# Designing an antibody Fv against a LuxR family regulator

Target, a LuxR family transcriptional regulator from *Rubrobacter taiwanensis*: MSTEQALEYALSEEEPPPPPEPRRAPDYLTRREREVATLAAQGFTNHRIAAELSISEYTVANHLRSILKKLGLRSRAQIPSRL

Starting Fv, numbered sequentially along each chain: VH: QVQLVQSGAEVKKPGASVKVSCKASGYNFTKHYLHWVRQAPGQGLEWMGWISPNGSETNFAQIFQGRVTLTRDTSISTAYMDLNRLKSDDTAVYYCARLGDDFENNFPLGMDVWGAGTTVTVSS VL: DIQMTQSPSSLSASVGDRVTITCQASQDIGENVNWYQQQPGKAPKLLIYDADTLHTGVPSRFSGSGSGTDFTFTISSLQPEDIGTYYCQQNYEIPTFGGGTKLEIK

The two are predicted to dock like this:
Amino acid sequence: MSTEQALEYALSEEEPPPPPEPRRAPDYLTRREREVATLAAQGFTNHRIAAELSISEYTVANHLRSILKKLGLRSRAQIPSRL
Amino acid sequence: QVQLVQSGAEVKKPGASVKVSCKASGYNFTKHYLHWVRQAPGQGLEWMGWISPNGSETNFAQIFQGRVTLTRDTSISTAYMDLNRLKSDDTAVYYCARLGDDFENNFPLGMDVWGAGTTVTVSS
Amino acid sequence: DIQMTQSPSSLSASVGDRVTITCQASQDIGENVNWYQQQPGKAPKLLIYDADTLHTGVPSRFSGSGSGTDFTFTISSLQPEDIGTYYCQQNYEIPTFGGGTKLEIK
């Protein structure tokens, strides 16, 4: 790293981070939430999603609640419109 | 009124088994998960396991795997927790608890109704 | 399993005080946290689910907040009947409880 590059880093580091952009749905879902949301958007039942991901239907239901809350949706049928 | 009524206190010797019952009333027994949670004297809450609404699935904390069995009898709205090979550190109050559900979306809402607890004492 | 580290383990406060209890999850669990109160000699009682949603019939002095790994439970103005032990609990996967916070009234 050259002296000019070090100075540019220092100047850029003093620049306040830009305000966070509104997160897009795929970007702020956890990895597991994205997997569940993708399968739900394809019309899979909780039972099938659980089998595909090797988790319980209990866990699938918890993830769907979080997904709908993060996406601002009232039902899983709306998930395809926000992916 | 939604209630979970548990069986009475038990005194057991090490190596024995115990079966605690949890009778539900005032709601549709077949629509809710039931959880079992225990609390040793002076200690915090320890989750043991759940049984699914239709009884087809169970899940357990690792330390109880192989020792606990959860069942339910929908004809009498009653769930059971069987714990075998009892040890003195299994002395605790054992609770059953209903998982609340958002009927419209079938989402879990926390353990919203609890039994009063069943004291199990394991002593030599 | 997801560990829930609850603090403090105990506290003592006066009627009218603002009380804050925290829980930290060992991984990102979104908003999948519930809060329970256990008064002495009684079964636990659900106060808050989904991090910030008050259960039906729970007084508005109780509140919750947080997302990801850091969660806060607050009593805005402590009342004598709020004595007891408070537990956080995650339901992102296999449920686990925090160690509890014993709240005493001075």
């Amino acid at each position: 790293m050259s002296t000019e590059q070090a100075l540019e880093y220092a100047l850029s580091e003093e620049e306040p981070p830009p305000p966070p952009e509104p997160r897009r749905a795929p970007d702020y879902l956890t990895r597991r939430e994205r997997e569940v949301a993708t399968l739900a958007a394809q019309g899979f039942t909780n039972h099938r999603i659980a089998a595909e991901l090797s988790i319980s239907e209990y866990t699938v239901a918890n993830h769907l609640r979080s997904i709908l809350k993060k996406l601002g949706l009232r039902s899983r049928a709306q998930i395809p419109s926000r992916l | 009124q939604v209630q979970l009524v548990q069986s009475g206190a038990e005194v057991k010797k090490p190596g024995a088994s115990v079966k605690v019952s949890c009778k539900a009333s005032g709601y549709n027994f077949t629509k809710h998960y039931l959880h079992w949670v225990r609390q040793a004297p002076g200690q915090g809450l320890e989750w043991m396991g759940w049984i699914s609404p239709n009884g087809s699935e169970t899940n357990f904390a690792q330390i109880f795997q192989g020792r606990v069995t959860l069942t339910r009898d929908t004809s009498i709205s009653t769930a059971y927790m069987d714990l075998n090979r009892l040890k003195s550190d299994d002395t605790a109050v054992y609770y059953c608890a209903r998982l609340g559900d958002d009927f419209e979306n079938n989402f879990p809402l926390g353990m919203d109704v609890w039994g009063a607890g069943t004291t199990v004492t394991v002593s030599s | 399993d997801i560990q829930m580290t609850q603090s403090p383990s105990s506290l003592s406060a006066s009627v009218g005080d603002r009380v804050t209890i925290t829980c930290q999850a060992s991984q990102d669990i979104g908003e999948n946290v519930n809060w329970y109160q256990q008064q002495p000699g009684k079964a636990p009682k659900l106060l808050i689910y989904d991090a910030d949603t008050l259960h039906t019939g729970v007084p508005s002095r109780f509140s919750g907040s947080g997302s990801g790994t850091d969660f806060t439970f607050t009593i805005s103005s402590l009342q004598p009947e709020d004595i007891g032990t408070y537990y956080c609990q995650q339901n992102y996967e296999i449920p686990t409880f925090g160690g509890g916070t014993k709240l005493e009234i001075k």

All structures and binding outcomes here are computed predictions, untested by experiment.

## Mutant 1

VH p.Phe107Leu / VL p.Asn32Gln is expected to be a much stronger binder than the starting design, and becomes the parent. In CDR-H3, Leu107 keeps the phenylalanine's packing against target Leu64 and Arg65 but lets go of Leu68. In CDR-L1, the longer Gln32 trades a hydrogen bond to target Arg65 for bonds to Glu33 and His63, and rests against His63 and Ser66. Either mutation, or both, could account for the gain.

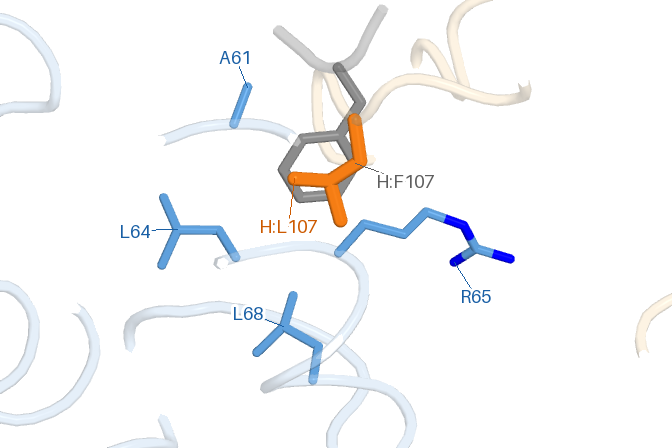
VH p.Phe107Leu beside target Leu64, Arg65 and Leu68, with the old side chain gray, the new one orange and the target blue. Only one of the repeated predictions is pictured each time, with dashes for its possible hydrogen bonds; some don't hold up in repeat predictions, and the text doesn't count them.

## Mutant 2

With VH p.Asn105Tyr in CDR-H3, a stronger binder is expected, and the mutation is carried forward. Asn105 hydrogen-bonds to the backbone of target Arg74, whereas the tyrosine lies against Arg65, Leu68 and Lys69. Its ring probably suits the surface formed by the leucine and the hydrocarbon stems of the two basic residues. Nearby, VL Thr53 gains a hydrogen bond to target Lys69, and VL Glu31 shifts its salt bridge from Lys69 to Lys70.

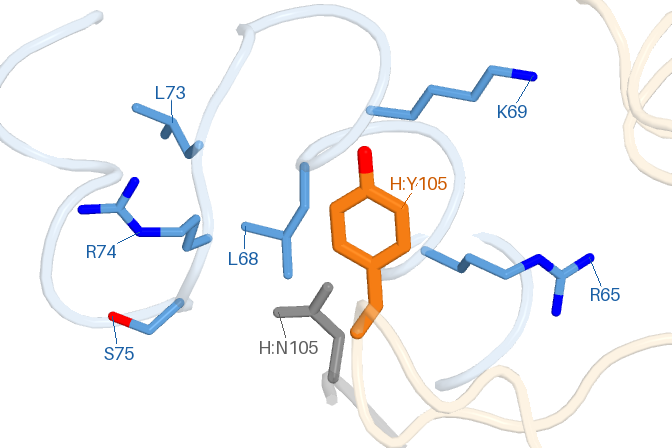
VH p.Asn105Tyr with target Arg65, Leu68, Lys69 and Arg74.

## Mutant 3

VH p.Tyr33Ser / VH p.Tyr105Asp is expected to bind more weakly than the parent. In CDR-H1, Ser33 loses the ring's packing on target Tyr58, and VH His35 loses its hydrogen bond to that residue. Asp105 gives up the contacts with target Arg65, Leu68 and Lys69 and only grazes Arg74. Two aromatic contacts disappear together, so the cost cannot be apportioned.

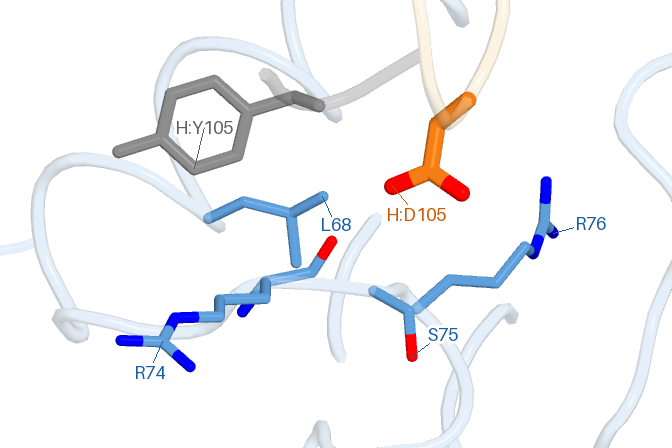
VH p.Tyr105Asp near target Leu68 and Arg74, with the parent overlaid on the new pose.

## Mutant 4

The reversion VH p.Leu107Phe gives an expected weaker binder. Phenylalanine reaches target Leu68 but leaves Leu64, while VH Tyr105 loses its own contact with Leu68. The two rings may compete for this patch. In this background, the single mutation shows that leucine is preferred.

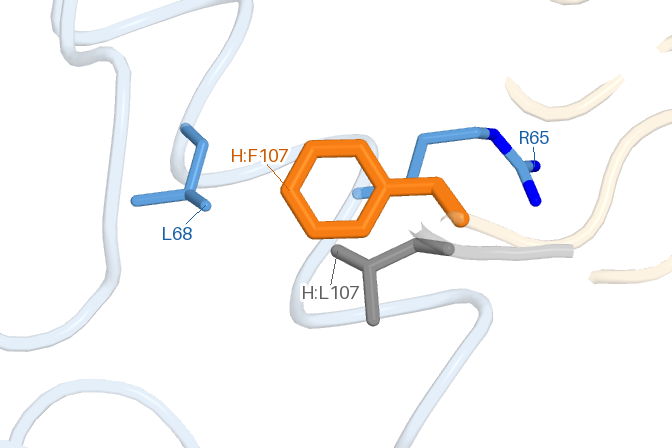
VH p.Leu107Phe with target Arg65 and Leu68, the parent superimposed on the new pose.

## Mutant 5

For VL p.Asp52Pro, in CDR-L2, the expectation is weaker binding. Asp52 forms a salt bridge with target Lys69, and proline makes no lasting contact. The lost charge pair is the likely cause, although proline may also constrain the loop.

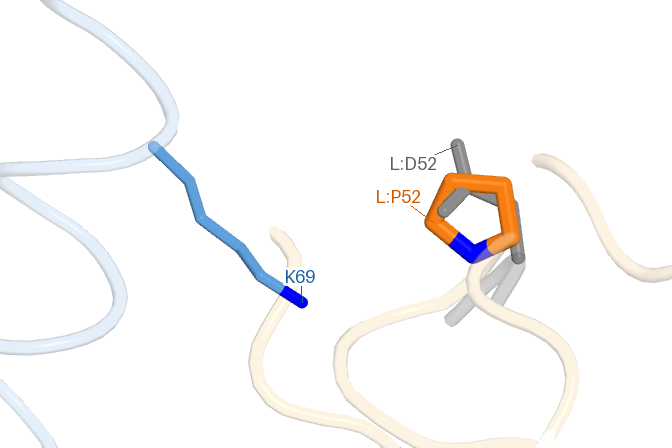
VL p.Asp52Pro beside target Lys69.

## Mutant 6

VL p.Glu31Gly / VL p.Tyr92Asn is expected to be a far weaker binder. Glycine in CDR-L1 removes the salt bridge to target Lys70, along with an unfavorable approach to Glu33. In CDR-L3, Tyr92 packs against target Thr30, Arg32 and His63 and hydrogen-bonds with all three. Asn92 retains only a backbone hydrogen bond to His63. Both losses may contribute.

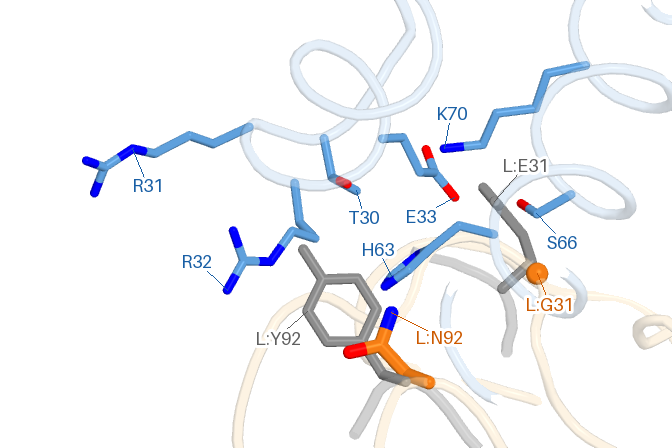
VL p.Glu31Gly / VL p.Tyr92Asn with target Thr30, Arg32, Glu33, His63 and Lys70.

## Mutant 7

Much weaker binding is also expected of VH p.Tyr33Pro / VL p.Tyr92Arg. The mutations remove one ring from target Tyr58 and another from the Thr30, Arg32 and His63 patch. The model cannot place this mutant reliably, so its new contacts are unknown and neither mutation can be singled out.

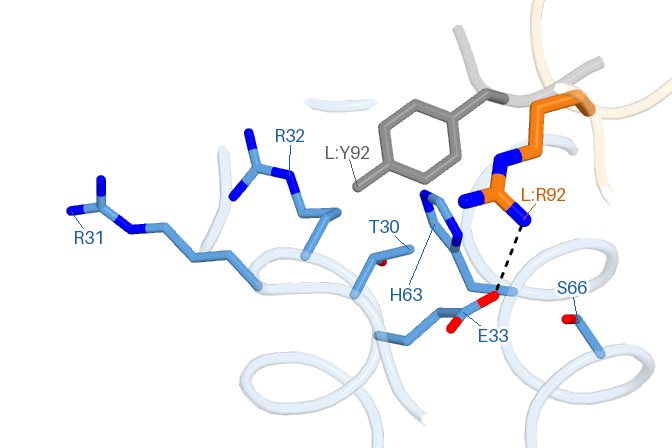
VL p.Tyr92Arg with target Thr30, Arg32 and His63.

## Mutant 8

On its own, VL p.Tyr92Asn is expected to make a much weaker binder. The asparagine merely brushes target Thr59 and His63, and VL Gln32 loses its hydrogen bond to target Glu33. This mutation alone is therefore enough for a drop like that of mutant 6. A small amide apparently cannot replace a ring that provides both broad packing and a hydroxyl group.

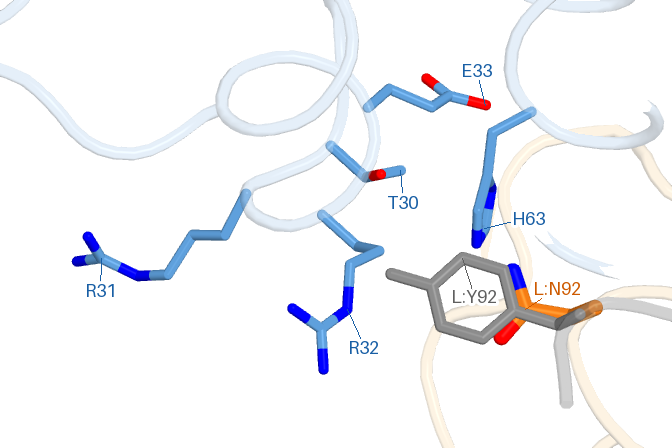
VL p.Tyr92Asn with target Thr30, Arg32, Glu33 and His63.

## Mutant 9

VL p.Pro95Asn, in CDR-L3, is expected to weaken binding. Like proline, the asparagine packs against target Tyr58, and it adds a hydrogen bond. However, VH His35 loses its bond to the same tyrosine. One bond seems simply to displace another, while the loop gives up proline's rigidity.

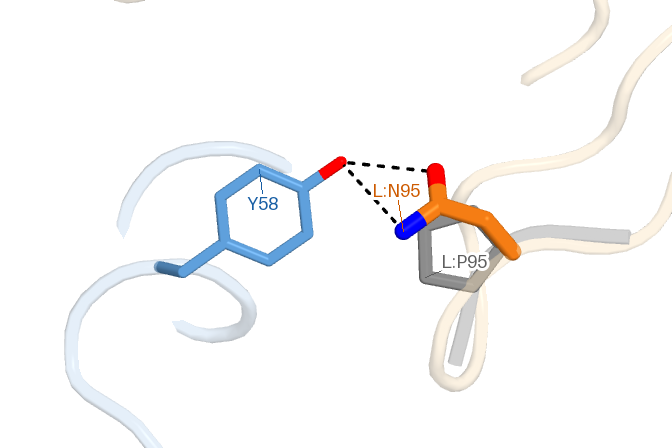
VL p.Pro95Asn at target Tyr58, with the parent overlaid on the new pose.

## Mutant 10

From VL p.Asp52Arg / VL p.Tyr92Arg, a far weaker binder is expected. No dependable pose emerges, so any explanation rests on the parent's contacts. Arg52 puts a positive charge where aspartate pairs with target Lys69, and Arg92 puts one where tyrosine lies against target Arg32. Repulsion at either site is plausible, as is the loss of the ring.

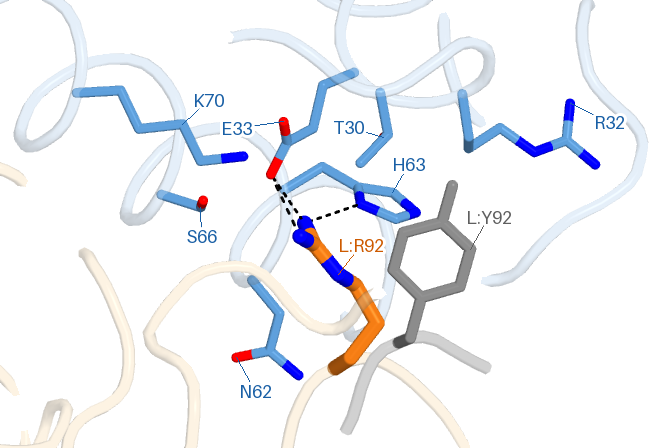
VL p.Tyr92Arg with target Thr30, Arg32 and His63.

## Mutant 11

VH p.Leu109Asp, in CDR-H3, yields an expected weaker binder. Both side chains have only marginal contact with target Arg65, and the aspartate forms no salt bridge. The contacts do not explain the decline.

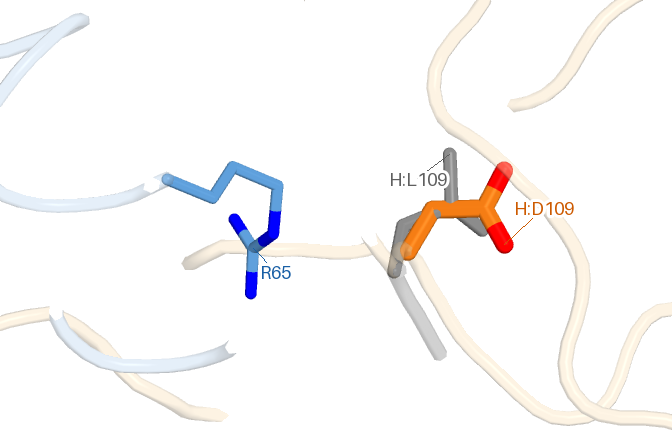
VH p.Leu109Asp near target Arg65.

## Mutant 12

VH p.Tyr105Ala is expected to be a weaker binder than the parent. Alanine loses the packing on target Arg65, Leu68 and Lys69, and VH Leu107 slips away from target Leu64. Asparagine, aspartate and alanine all lack tyrosine's broad face, which suggests that covering this surface is what matters.

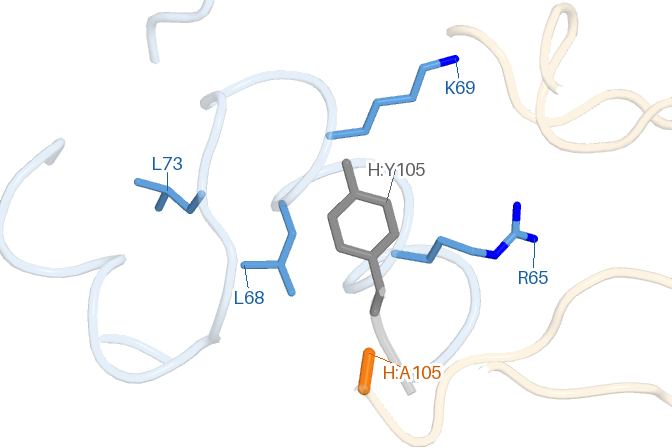
VH p.Tyr105Ala with target Arg65, Leu68 and Lys69.

## Mutant 13

Binding is expected to weaken with VL p.Glu93Arg, in CDR-L3. Old and new side chains alike scarcely reach target Thr59, but neighboring VL Tyr92 stops packing against target Arg32. The cost may thus be indirect.

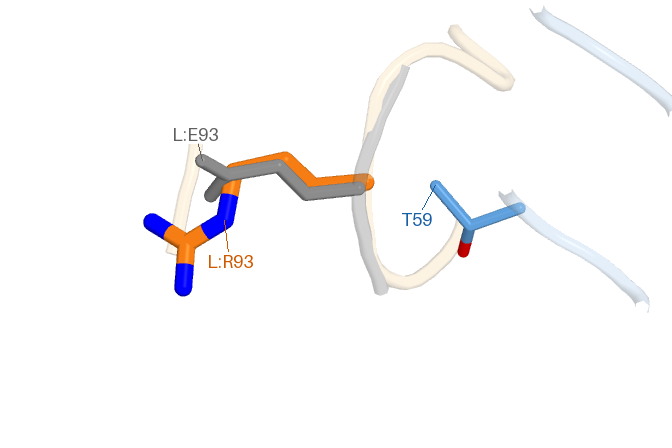
VL p.Glu93Arg near target Thr59.

## Mutant 14

VL p.Glu93Tyr is likewise expected to be a weaker binder. The ring only skims target Ile55 and Thr59, and the contacts offer no clear explanation. Both replacements at this position remove a negative charge, which may be useful near a target surface rich in arginine and lysine.

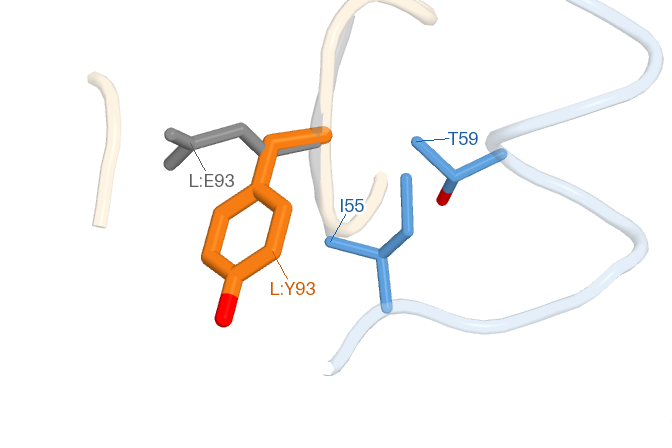
VL p.Glu93Tyr near target Ile55 and Thr59.

## Mutant 15

VH p.Leu99Asp, in CDR-H3, is expected to be a stronger binder and becomes the parent. Aspartate preserves the leucine's packing on target Tyr58 and adds a hydrogen bond, probably by pairing with the tyrosine hydroxyl. Unlike in mutant 9, the bond from VH His35 survives. VH Pro108 now packs against Tyr58 as VL Pro95 withdraws, and VH Tyr105 gains a hydrogen bond to the backbone of target Leu73.

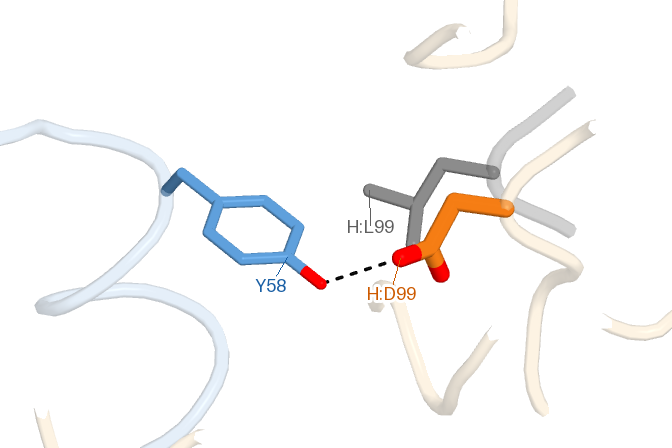
VH p.Leu99Asp at target Tyr58.

## Mutant 16

VH p.Leu107Tyr / VL p.Gln32Asn is expected to bind more weakly than the new parent. Tyr107 keeps the contacts with target Ala61, Leu64 and Arg65 and adds Leu68. The shorter Asn32 exchanges hydrogen bonds to target Glu33 and His63 for one to Ser66. Either the lost reach or the return of a ring at VH 107 could be responsible.

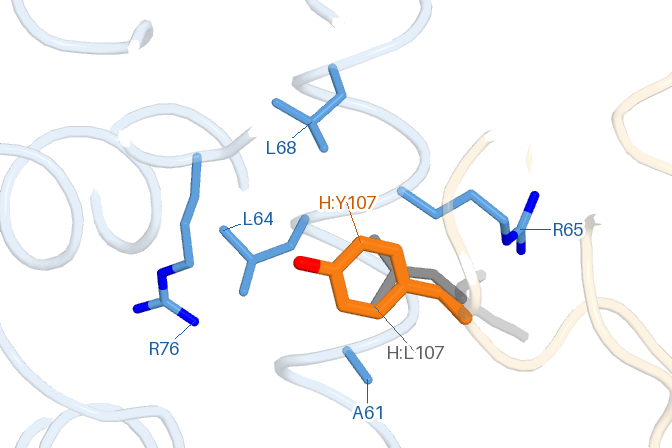
VH p.Leu107Tyr with target Ala61, Leu64, Arg65 and Leu68.

## What this target wants from a binder

The best design is mutant 15, which carries VH p.Leu99Asp / VH p.Asn105Tyr / VH p.Phe107Leu / VL p.Asn32Gln and is expected to be a much stronger binder than the start.

Final sequence: VH: QVQLVQSGAEVKKPGASVKVSCKASGYNFTKHYLHWVRQAPGQGLEWMGWISPNGSETNFAQIFQGRVTLTRDTSISTAYMDLNRLKSDDTAVYYCARDGDDFEYNLPLGMDVWGAGTTVTVSS VL: DIQMTQSPSSLSASVGDRVTITCQASQDIGEQVNWYQQQPGKAPKLLIYDADTLHTGVPSRFSGSGSGTDFTFTISSLQPEDIGTYYCQQNYEIPTFGGGTKLEIK

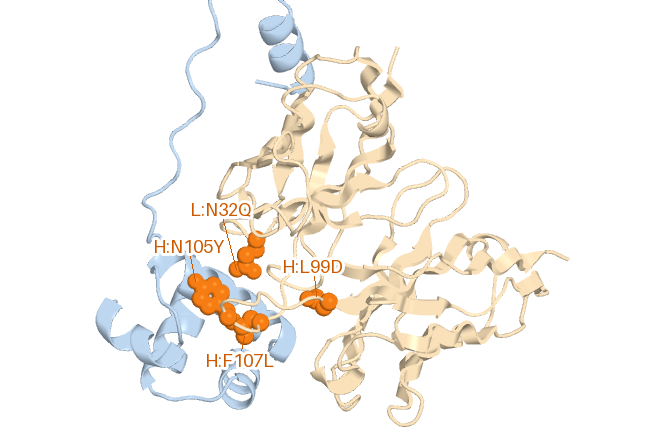
The final complex, with the target pale blue, the binder pale orange and the side chains that differ from the start as orange spheres.

The predictions favor enclosing target Tyr58 with the rings of VH Tyr33, Trp50 and Pro108, while VH His35 and Asp99 supply hydrogen bonds. Along the target helix from Ala61 to Lys69, they favor leucine over an aromatic residue at VH 107, and a broad tyrosine ring at VH 105.

In VL, they favor Tyr92 against target Thr30, Arg32 and His63, and every mutant lacking it is predicted to bind far more weakly. Acidic VL Asp50 and Asp52 complement target Arg65 and Lys69. VL Gln32 reaches target Glu33 and His63, although its contribution is never isolated.

The predictions disfavor shrinking the tyrosines at VL 92 or VH 105, removing the acids at VL 52 or 93, and introducing arginine near the target's basic residues. They also favor keeping VL Pro95 and VH Leu109, even though these make little direct contact in the final design.